# An antibody Fv against fatty-acyl-CoA synthase

The starting design is an antibody Fv whose heavy-chain loops sit on an acidic patch of a Terrabacteria group fatty-acyl-CoA synthase, while its light-chain loops meet arginines and aromatic residues nearby. All structures and binding outcomes here are computed predictions, not experimental measurements.

Target: MIITGGENVYSPEVERVLAEHPDVADVAVIGVPDDRWGESVKAVVQPVDGHSLDPDDLVAYARRRLAGYKVPRSIDVVAEMPRNATGKILKKVLRHPYWPDRAI

Starting design: VH: QVQLVQSGAEVKKPGASVKVSCKASGYTFLNHSIHWVRQAPGQGLEWMGRIKPNRGDTKYAPRLQDRVTMTRDTSTSTVYMELSSLRSEDTAVYYCARLSKLPGLENYWGQGTTVTVSS VL: DVVMTQSPLSLPVTLGQPASISCKSSQSLDDNKYWPGLNWFQQRPGQSPRRLIYEVSNRDSGVPDRFSGSGSGTDFTLKISRVEAEDVGVYYCMQNLDPTFTFGQGTRLEIK

Predicted complex (target, then binder):
């Protein structure tokens, strides 16, 4: 659970909305540190192979479907998501650059 | 590092067209809109429109939409702005810029291209 | 179309003194309090513009802390706490609410 500006954000809700976007193959939603909000919502997205993804378009898509505080404030577009041997996305790897001194 | 490099200065006669290029580097070209902004001598900034390089989708300022065309070449990471039926009031510096609504993404501007329309 | 109106249009300032620039929009820029669409740009003589402030009050990377932004609704302000010689130039407010962008007329800051 992500806490942004005192609001609770359930990452699976945001992930389900973003995964419906036709150019999104996979998505992981994480909290990152934010001086103003405490945490802010970040989406890490893998585009459908052969597609491109404009972060501003994905934000606009989310704003039409989610309350404003749930909308990602940053988006990382990646070629491949980090996964374990069973294919599960490793959110610990995605969080680590933003929370280096904490247990993921 | 992100760079936007524009084509050189142009001198045109009224009624002609001009096509300015903007070559992008240092980022994934298809993932970010490129905007065009112009500035007449001694005047403020005027937004002209933007192009999304992935599909070529455009949005133009209403004042200019009948005369402006924006295109891109994805193989060279280059966008183009063409302004037709030139008038003396189109004399300006034309900038391309990568502008984003996302708070964590920096804005980048080209060096500007001077277009002079001599009447 | 959202109209952005700046005042003053010309601002002579003594070095070391504060400066304040007002921007008014024809419609609210912060109906969504999490996504306010007001930005400030600086254009030094002979240079391309650069963004100073995004989302009303957030300084861009590398912008000195003598620059601050504030405001809400339709009324916004850029302040420079102590003007330095390098601050000479034109300052623009800009709205980036969907899908068009519009700039204010600009405020020319000069050292007197």
């Amino acid at each position: 659970m992500i806490i942004t500006g005192g609001e609770n954000v359930y990452s699976p809700e945001v992930e389900r909305v973003l995964a419906e976007h036709p150019d999104v193959a996979d998505v992981a939603v994480i909290g990152v540190p934010d001086d103003r909000w405490g945490e802010s919502v970040k989406a890490v997205v893998q585009p459908v192979d052969g597609h491109s993804l404009d972060p501003d378009d994905l934000v606009a898509y989310a704003r039409r479907r989610l309350a404003g505080y749930k909308v990602p404030r940053s988006i990382d577009v990646v070629a491949e998501m980090p996964r374990n041997a069973t294919g599960k996305i490793l959110k610990k790897v995605l969080r680590h650059p933003y929370w280096p001194d904490r247990a993921i | 590092q992100v760079q936007l490099v524009q084509s050189g200065a142009e001198v045109k006669k009224p009624g002609a067209s001009v096509k300015v290029s903007c070559k992008a580097s240092g980022y994934t070209f298809l993932n970010h809109s490129i905007h065009w902004v112009r500035q007449a001598p001694g005047q403020g900034l005027e937004w002209m429109g933007r192009i999304k390089p992935n599909r070529g989708d455009t949005k133009y300022a209403p004042r200019l939409q009948d005369r402006v065309t924006m295109t891109r070449d994805t193989s060279t990471s280059t966008v183009y702005m063409e302004l037709s039926s030139l008038r003396s009031e189109d004399t300006a510096v034309y900038y391309c810029a990568r502008l984003s609504k996302l708070p964590g993404l920096e804005n980048y501007w080209g060096q500007g291209t001077t277009v002079t329309v001599s009447s | 179309d959202v109209v952005m109106t700046q005042s003053p249009l010309s601002l002579p300032v003594t070095l070391g003194q504060p400066a304040s620039i007002s921007c008014k929009s024809s419609q609210s820029l912060d109906d969504n309090k999490y996504w306010p669409g007001l930005n400030w740009f600086q254009q030094r003589p002979g240079q391309s513009p650069r963004r100073l402030i995004y989302e009303v009050s957030n300084r861009d990377s590398g912008v000195p802390d003598r620059f601050s932004g504030s405001g809400s609704g339709t009324d916004f302000t850029l302040k420079i706490s102590r003007v330095e010689a390098e601050d000479v130039g034109v300052y623009y407010c800009m709205q980036n609410l969907d899908p068009t962008f519009t700039f204010g007329q600009g405020t020319r800051l000069e050292i007197k």

Numbering runs sequentially along each chain. Each step mutates the baseline, the best design so far.

## Step 1

Q: Light-chain Tyr34 contacts target Trp37, Gly68, Tyr69 and Arg73; light-chain Gly37 has no steady contact. What does p.Tyr34Phe/p.Gly37Phe do?

A: The modelled interaction gets much weaker, with no reliable placement. Replacing glycine with a ring may distort the loop.

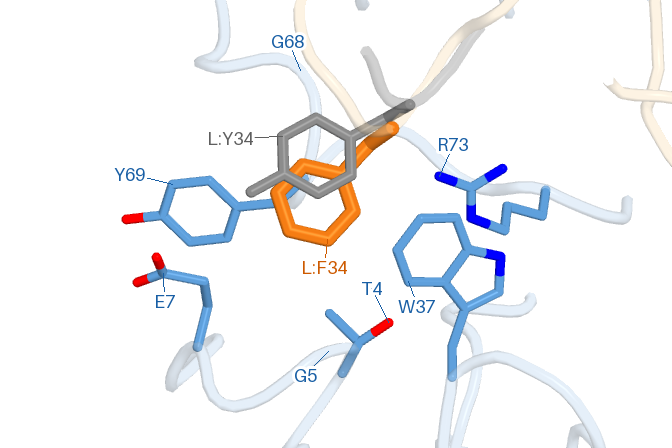
Light-chain p.Tyr34Phe, old side chain gray and new orange, with target Trp37 and Tyr69 in blue. Throughout, dashed lines are the polar contacts of just the one model drawn; the description keeps to bonds found in a majority of the models.

## Step 2

Q: Light-chain Asn32 grazes target Arg63 and Gly68, and light-chain Ser57 grazes target Arg36. What follows p.Asn32Asp/p.Ser57Phe?

A: A much stronger modelled interaction makes this the baseline. Asp32 forms a salt bridge with target Arg63, and Phe57 lies against target Arg36. Both plausibly help, since arginine offers a positive charge and a flat face.

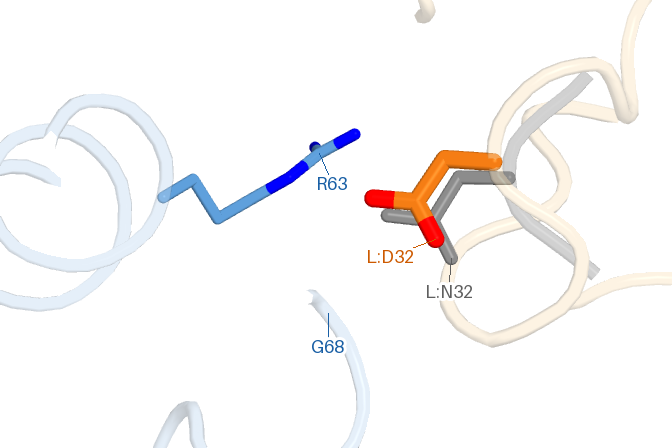
Light-chain p.Asn32Asp beside target Arg63 and Gly68.

## Step 3

Q: Heavy-chain Asn31 hydrogen-bonds to target Leu53. Light-chain Trp35 nestles among target Val59, Arg63 and Val71 to Arg73, bonding to Gly68's backbone; light-chain Phe57 covers target Arg36. How does heavy-chain p.Asn31Ser with light-chain p.Trp35Tyr/p.Phe57Ser fare?

A: The modelled interaction weakens greatly, leaving the pose uncertain. All three side chains shrink, probably sacrificing packing.

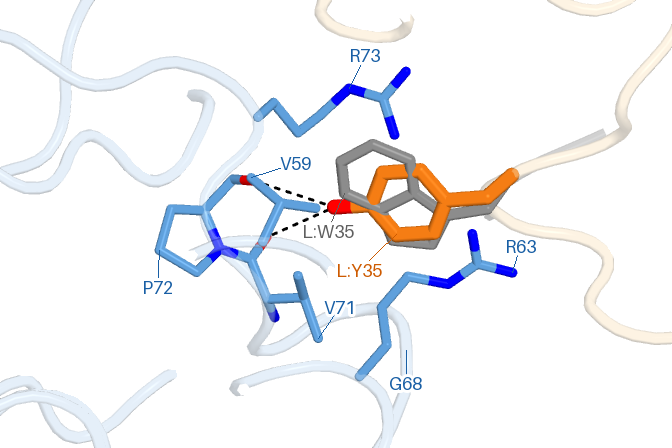
Light-chain p.Trp35Tyr among target Val59, Arg63 and Arg73.

## Step 4

Q: Heavy-chain His32 rests on target Pro55, heavy-chain Ser100 hydrogen-bonds to target Asp56, and light-chain Asn58 brushes target Arg36. What about heavy-chain p.His32Arg/p.Ser100Arg with light-chain p.Asn58Ala?

A: The modelled interaction becomes far weaker. Arg32 still meets target Pro55, but Arg100 loses the hydrogen bond and Ala58 has no steady contact. Arginine may be too bulky to replace this serine.

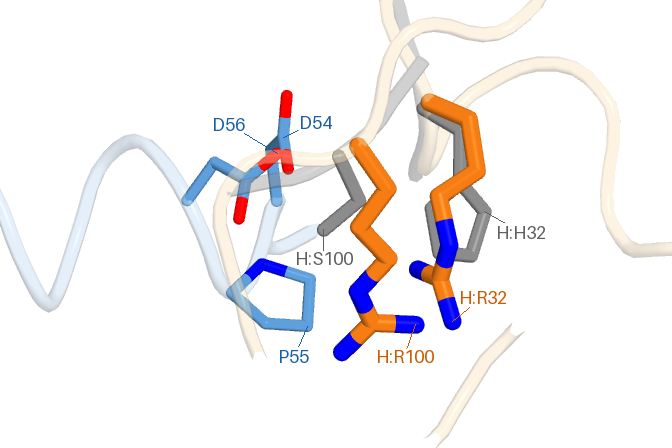
Heavy-chain p.His32Arg/p.Ser100Arg near target Asp54, Pro55 and Asp56.

## Step 5

Q: Heavy-chain Ser100 bonds to target Asp56; light-chain Tyr34 leans on target Trp37 and Tyr69. What comes of heavy-chain p.Ser100Arg with light-chain p.Tyr34Asn?

A: Again the modelled interaction is much weaker, and no dependable pose emerges. Crowding and lost aromatic packing are possible causes.

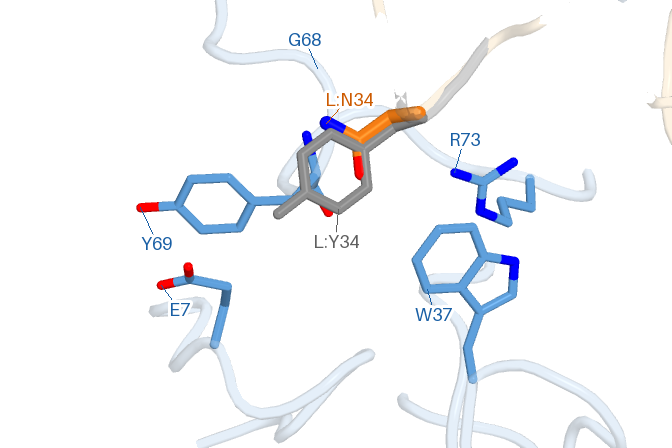
Light-chain p.Tyr34Asn beside target Trp37 and Tyr69.

## Step 6

Q: Heavy-chain Leu102 sits against target Pro55 and Val59; light-chain Asn58 skims target Arg36. What does heavy-chain p.Leu102Lys with light-chain p.Asn58Ser do?

A: It greatly weakens the modelled interaction, leaving contacts unresolved. Lysine's charge probably suits this nonpolar helix surface poorly.

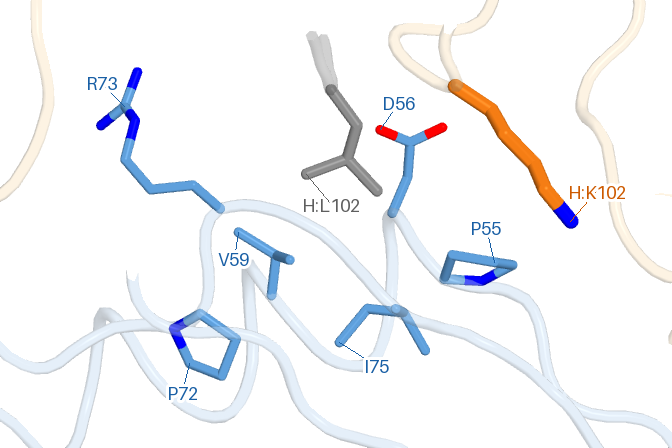
Heavy-chain p.Leu102Lys, overlaid on the earlier pose, near target Pro55 and Val59.

## Step 7

Q: Heavy-chain Ser100 bonds to target Asp56, and light-chain Asn58 brushes target Arg36. How does heavy-chain p.Ser100Arg with light-chain p.Asn58Asp fare?

A: The modelled interaction gets weaker. Salt bridges join Arg100 to target Asp54 and Asp56, and Asp58 to target Arg36, but heavy-chain His32 leaves target Pro55. The charge pairs may not repay the disturbed packing.

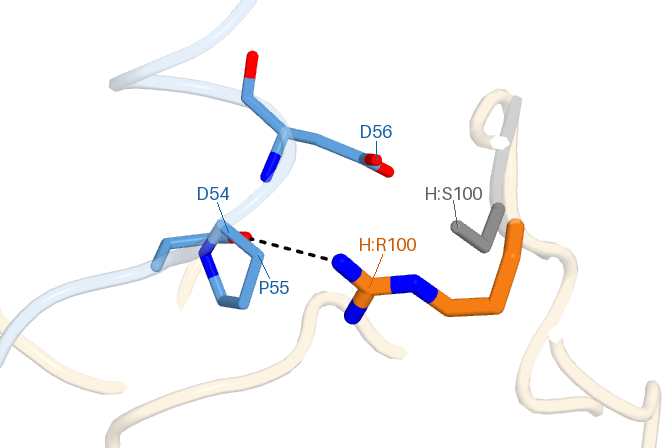
Heavy-chain p.Ser100Arg beside target Asp54 and Asp56.

## Step 8

Q: Heavy-chain Asn31 and light-chain Trp35 bond to the target backbone at Leu53 and Gly68, respectively. What follows heavy-chain p.Asn31Leu with light-chain p.Trp35Glu?

A: A far weaker modelled interaction results, without a trustworthy pose. Leucine's side chain cannot hydrogen-bond, and glutamate probably cannot replace tryptophan's broad surface.

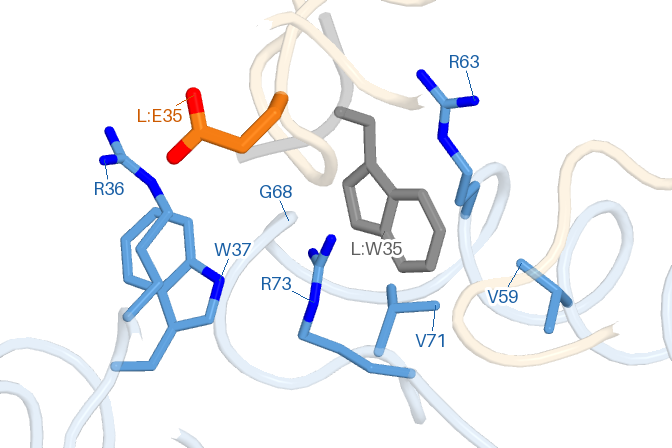
Light-chain p.Trp35Glu, overlaid on the earlier pose, near target Val59, Arg63 and Arg73.

## Step 9

Q: Light-chain Tyr34 lies against target Trp37 and Tyr69; light-chain Glu55 forms a salt bridge with target Arg73. What about p.Tyr34Ala/p.Glu55Gly?

A: The modelled interaction weakens sharply, and placement is uncertain. Trimming both side chains likely removes packing and charge pairing together.

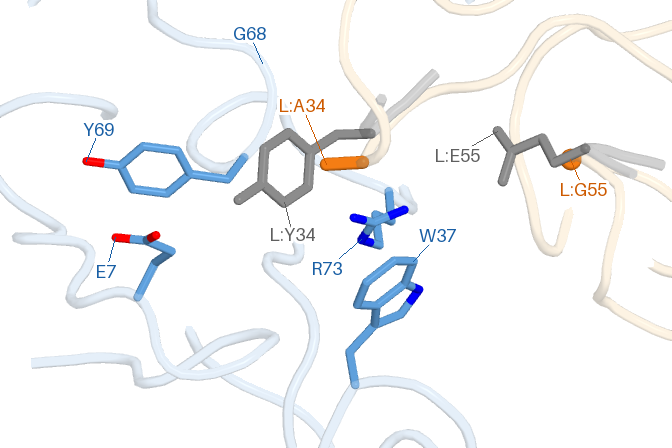
Light-chain p.Tyr34Ala/p.Glu55Gly near target Trp37, Tyr69 and Arg73.

## Step 10

Q: Heavy-chain Leu30 touches target Ser52; light-chain Glu55 pairs with target Arg73. What does heavy-chain p.Leu30Phe with light-chain p.Glu55Leu do?

A: It makes the modelled interaction much weaker, with no settled pose. Losing Glu55 is a suspect shared with step 9, though neither step isolates it.

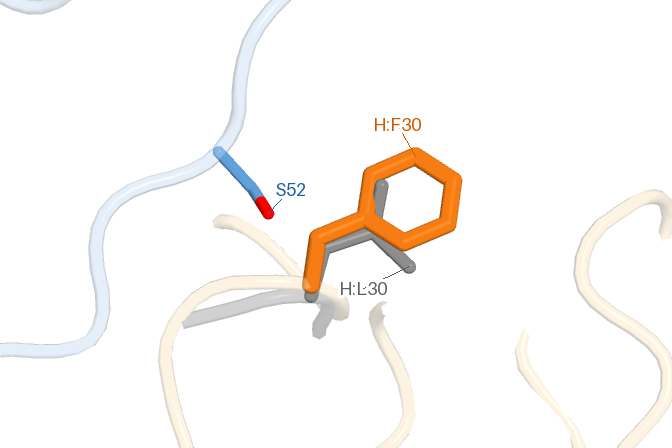
Heavy-chain p.Leu30Phe beside target Ser52.

## Step 11

Q: Heavy-chain Leu102 meets target Pro55 and Val59, heavy-chain Asn107 lacks steady contact, and light-chain Lys33 grazes target Trp37. What follows heavy-chain p.Leu102Val/p.Asn107His with light-chain p.Lys33Arg?

A: The modelled interaction is essentially unchanged, so the baseline stays. Val102 keeps both contacts and adds packing and a backbone hydrogen bond with target Asp56, suggesting valine fits. His107 and Arg33 remain peripheral.

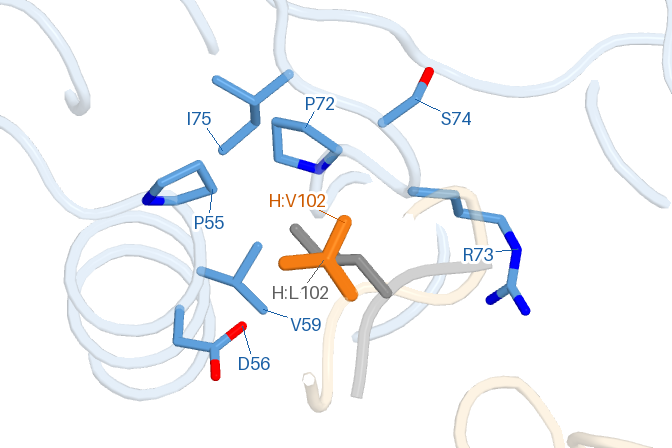
Heavy-chain p.Leu102Val beside target Pro55, Asp56 and Val59.

## Step 12

Q: Light-chain Tyr34 contacts target Trp37, Gly68, Tyr69 and Arg73; light-chain Asp60 has no steady partner on the target. How does p.Tyr34Arg/p.Asp60Ala fare?

A: The modelled interaction gets stronger, and both mutations join the baseline. Arg34 keeps those contacts and adds hydrogen bonds to target Thr4, while heavy-chain Leu102 gains target Arg73. Arginine's long stem may preserve packing while its polar tip reaches farther.

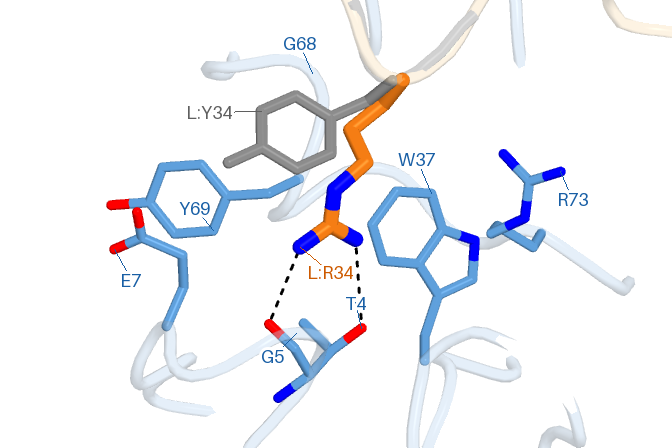
Light-chain p.Tyr34Arg among target Thr4, Trp37 and Tyr69.

## Step 13

Q: Heavy-chain Asn31 bonds to target Leu53; heavy-chain Leu102 touches target Pro55, Val59 and Arg73. What comes of p.Asn31His/p.Leu102Ile?

A: The modelled interaction weakens. His31 moves to target Pro55 and Val77, Ile102 trades target Arg73 for Asp56, and heavy-chain His32 loses target Pro55. Losing Asn31's hydrogen bond is a plausible cause.

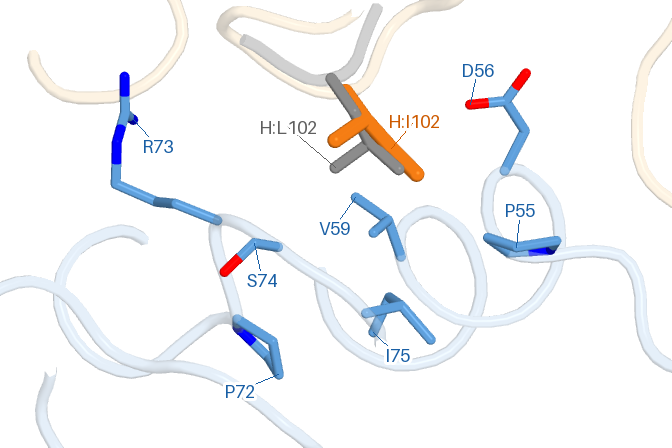
Heavy-chain p.Leu102Ile near target Pro55, Val59 and Arg73.

## Step 14

Q: Heavy-chain Ser33 skims target Asp54, heavy-chain Leu102 touches target Pro55, Val59 and Arg73, and light-chain Asp31 lacks steady contact. What about heavy-chain p.Ser33Gly/p.Leu102Val with light-chain p.Asp31Glu?

A: A stronger modelled interaction carries all three forward. Val102 fits against target Pro55, Asp56 and Val59, and heavy-chain Lys101 no longer sits near the like-charged target Arg63. Step 13 shows similar shifts, so contacts alone do not explain the gain.

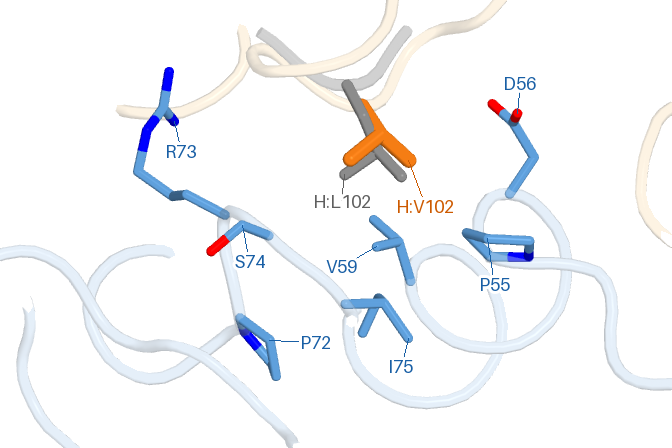
Heavy-chain p.Leu102Val near target Pro55, Asp56 and Val59.

## Step 15

Q: Heavy-chain Gly33 grazes target Asp54, heavy-chain Lys101's backbone bonds to target Asp56, and light-chain Asp32 pairs with target Arg63. What follows heavy-chain p.Gly33Phe/p.Lys101Arg with light-chain p.Asp32Glu?

A: The modelled interaction gets far weaker, with no reliable pose. Charges are preserved, so added bulk may be responsible.

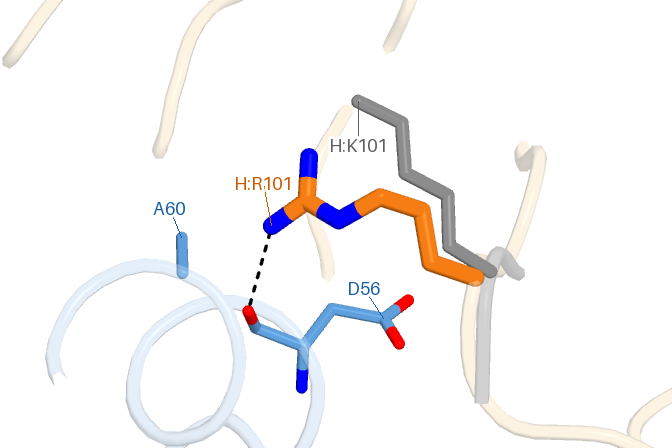
Heavy-chain p.Lys101Arg beside target Asp56 and Ala60.

## What this target wants

The best design comes from step 14, with a modelled interaction much stronger than the start's. It carries heavy-chain p.Ser33Gly/p.Leu102Val and light-chain p.Asp31Glu/p.Asn32Asp/p.Tyr34Arg/p.Ser57Phe/p.Asp60Ala.

Final design: VH: QVQLVQSGAEVKKPGASVKVSCKASGYTFLNHGIHWVRQAPGQGLEWMGRIKPNRGDTKYAPRLQDRVTMTRDTSTSTVYMELSSLRSEDTAVYYCARLSKVPGLENYWGQGTTVTVSS VL: DVVMTQSPLSLPVTLGQPASISCKSSQSLDEDKRWPGLNWFQQRPGQSPRRLIYEVFNRASGVPDRFSGSGSGTDFTLKISRVEAEDVGVYYCMQNLDPTFTFGQGTRLEIK

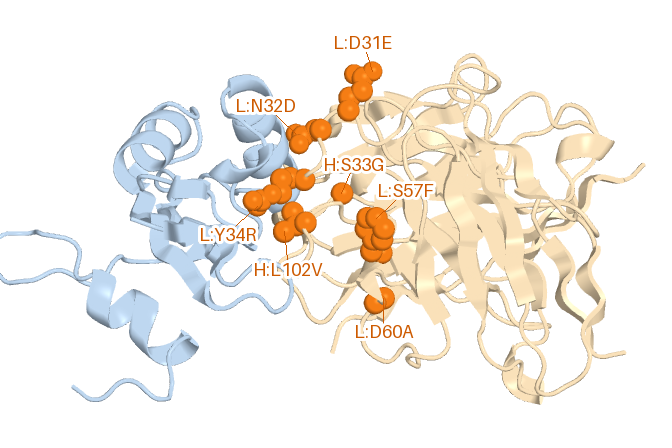
The final complex, target pale blue and binder pale orange, with changed side chains as orange spheres.

Because mutations come in groups, individual preferences are inferences. On the light chain, the predictions favor acidic Asp32 and Glu55 facing target Arg63 and Arg73, broad Trp35 against those same arginines, aromatic Phe57 over target Arg36, and long, polar Arg34 reaching target Thr4.

On the heavy chain, they favor compact hydrogen bonders, Asn31 and Ser100, at target Leu53 and Asp56, and nonpolar valine or leucine at 102 against target Pro55 and Val59. Heavy-chain Lys52 and Arg55, never varied, pair with target Asp57 and Asp23.

The predictions disfavor designs that shrink light-chain Trp35, remove light-chain Glu55's charge, replace heavy-chain Asn31, or put bulk at heavy-chain 33 or 100 or charge at heavy-chain 102.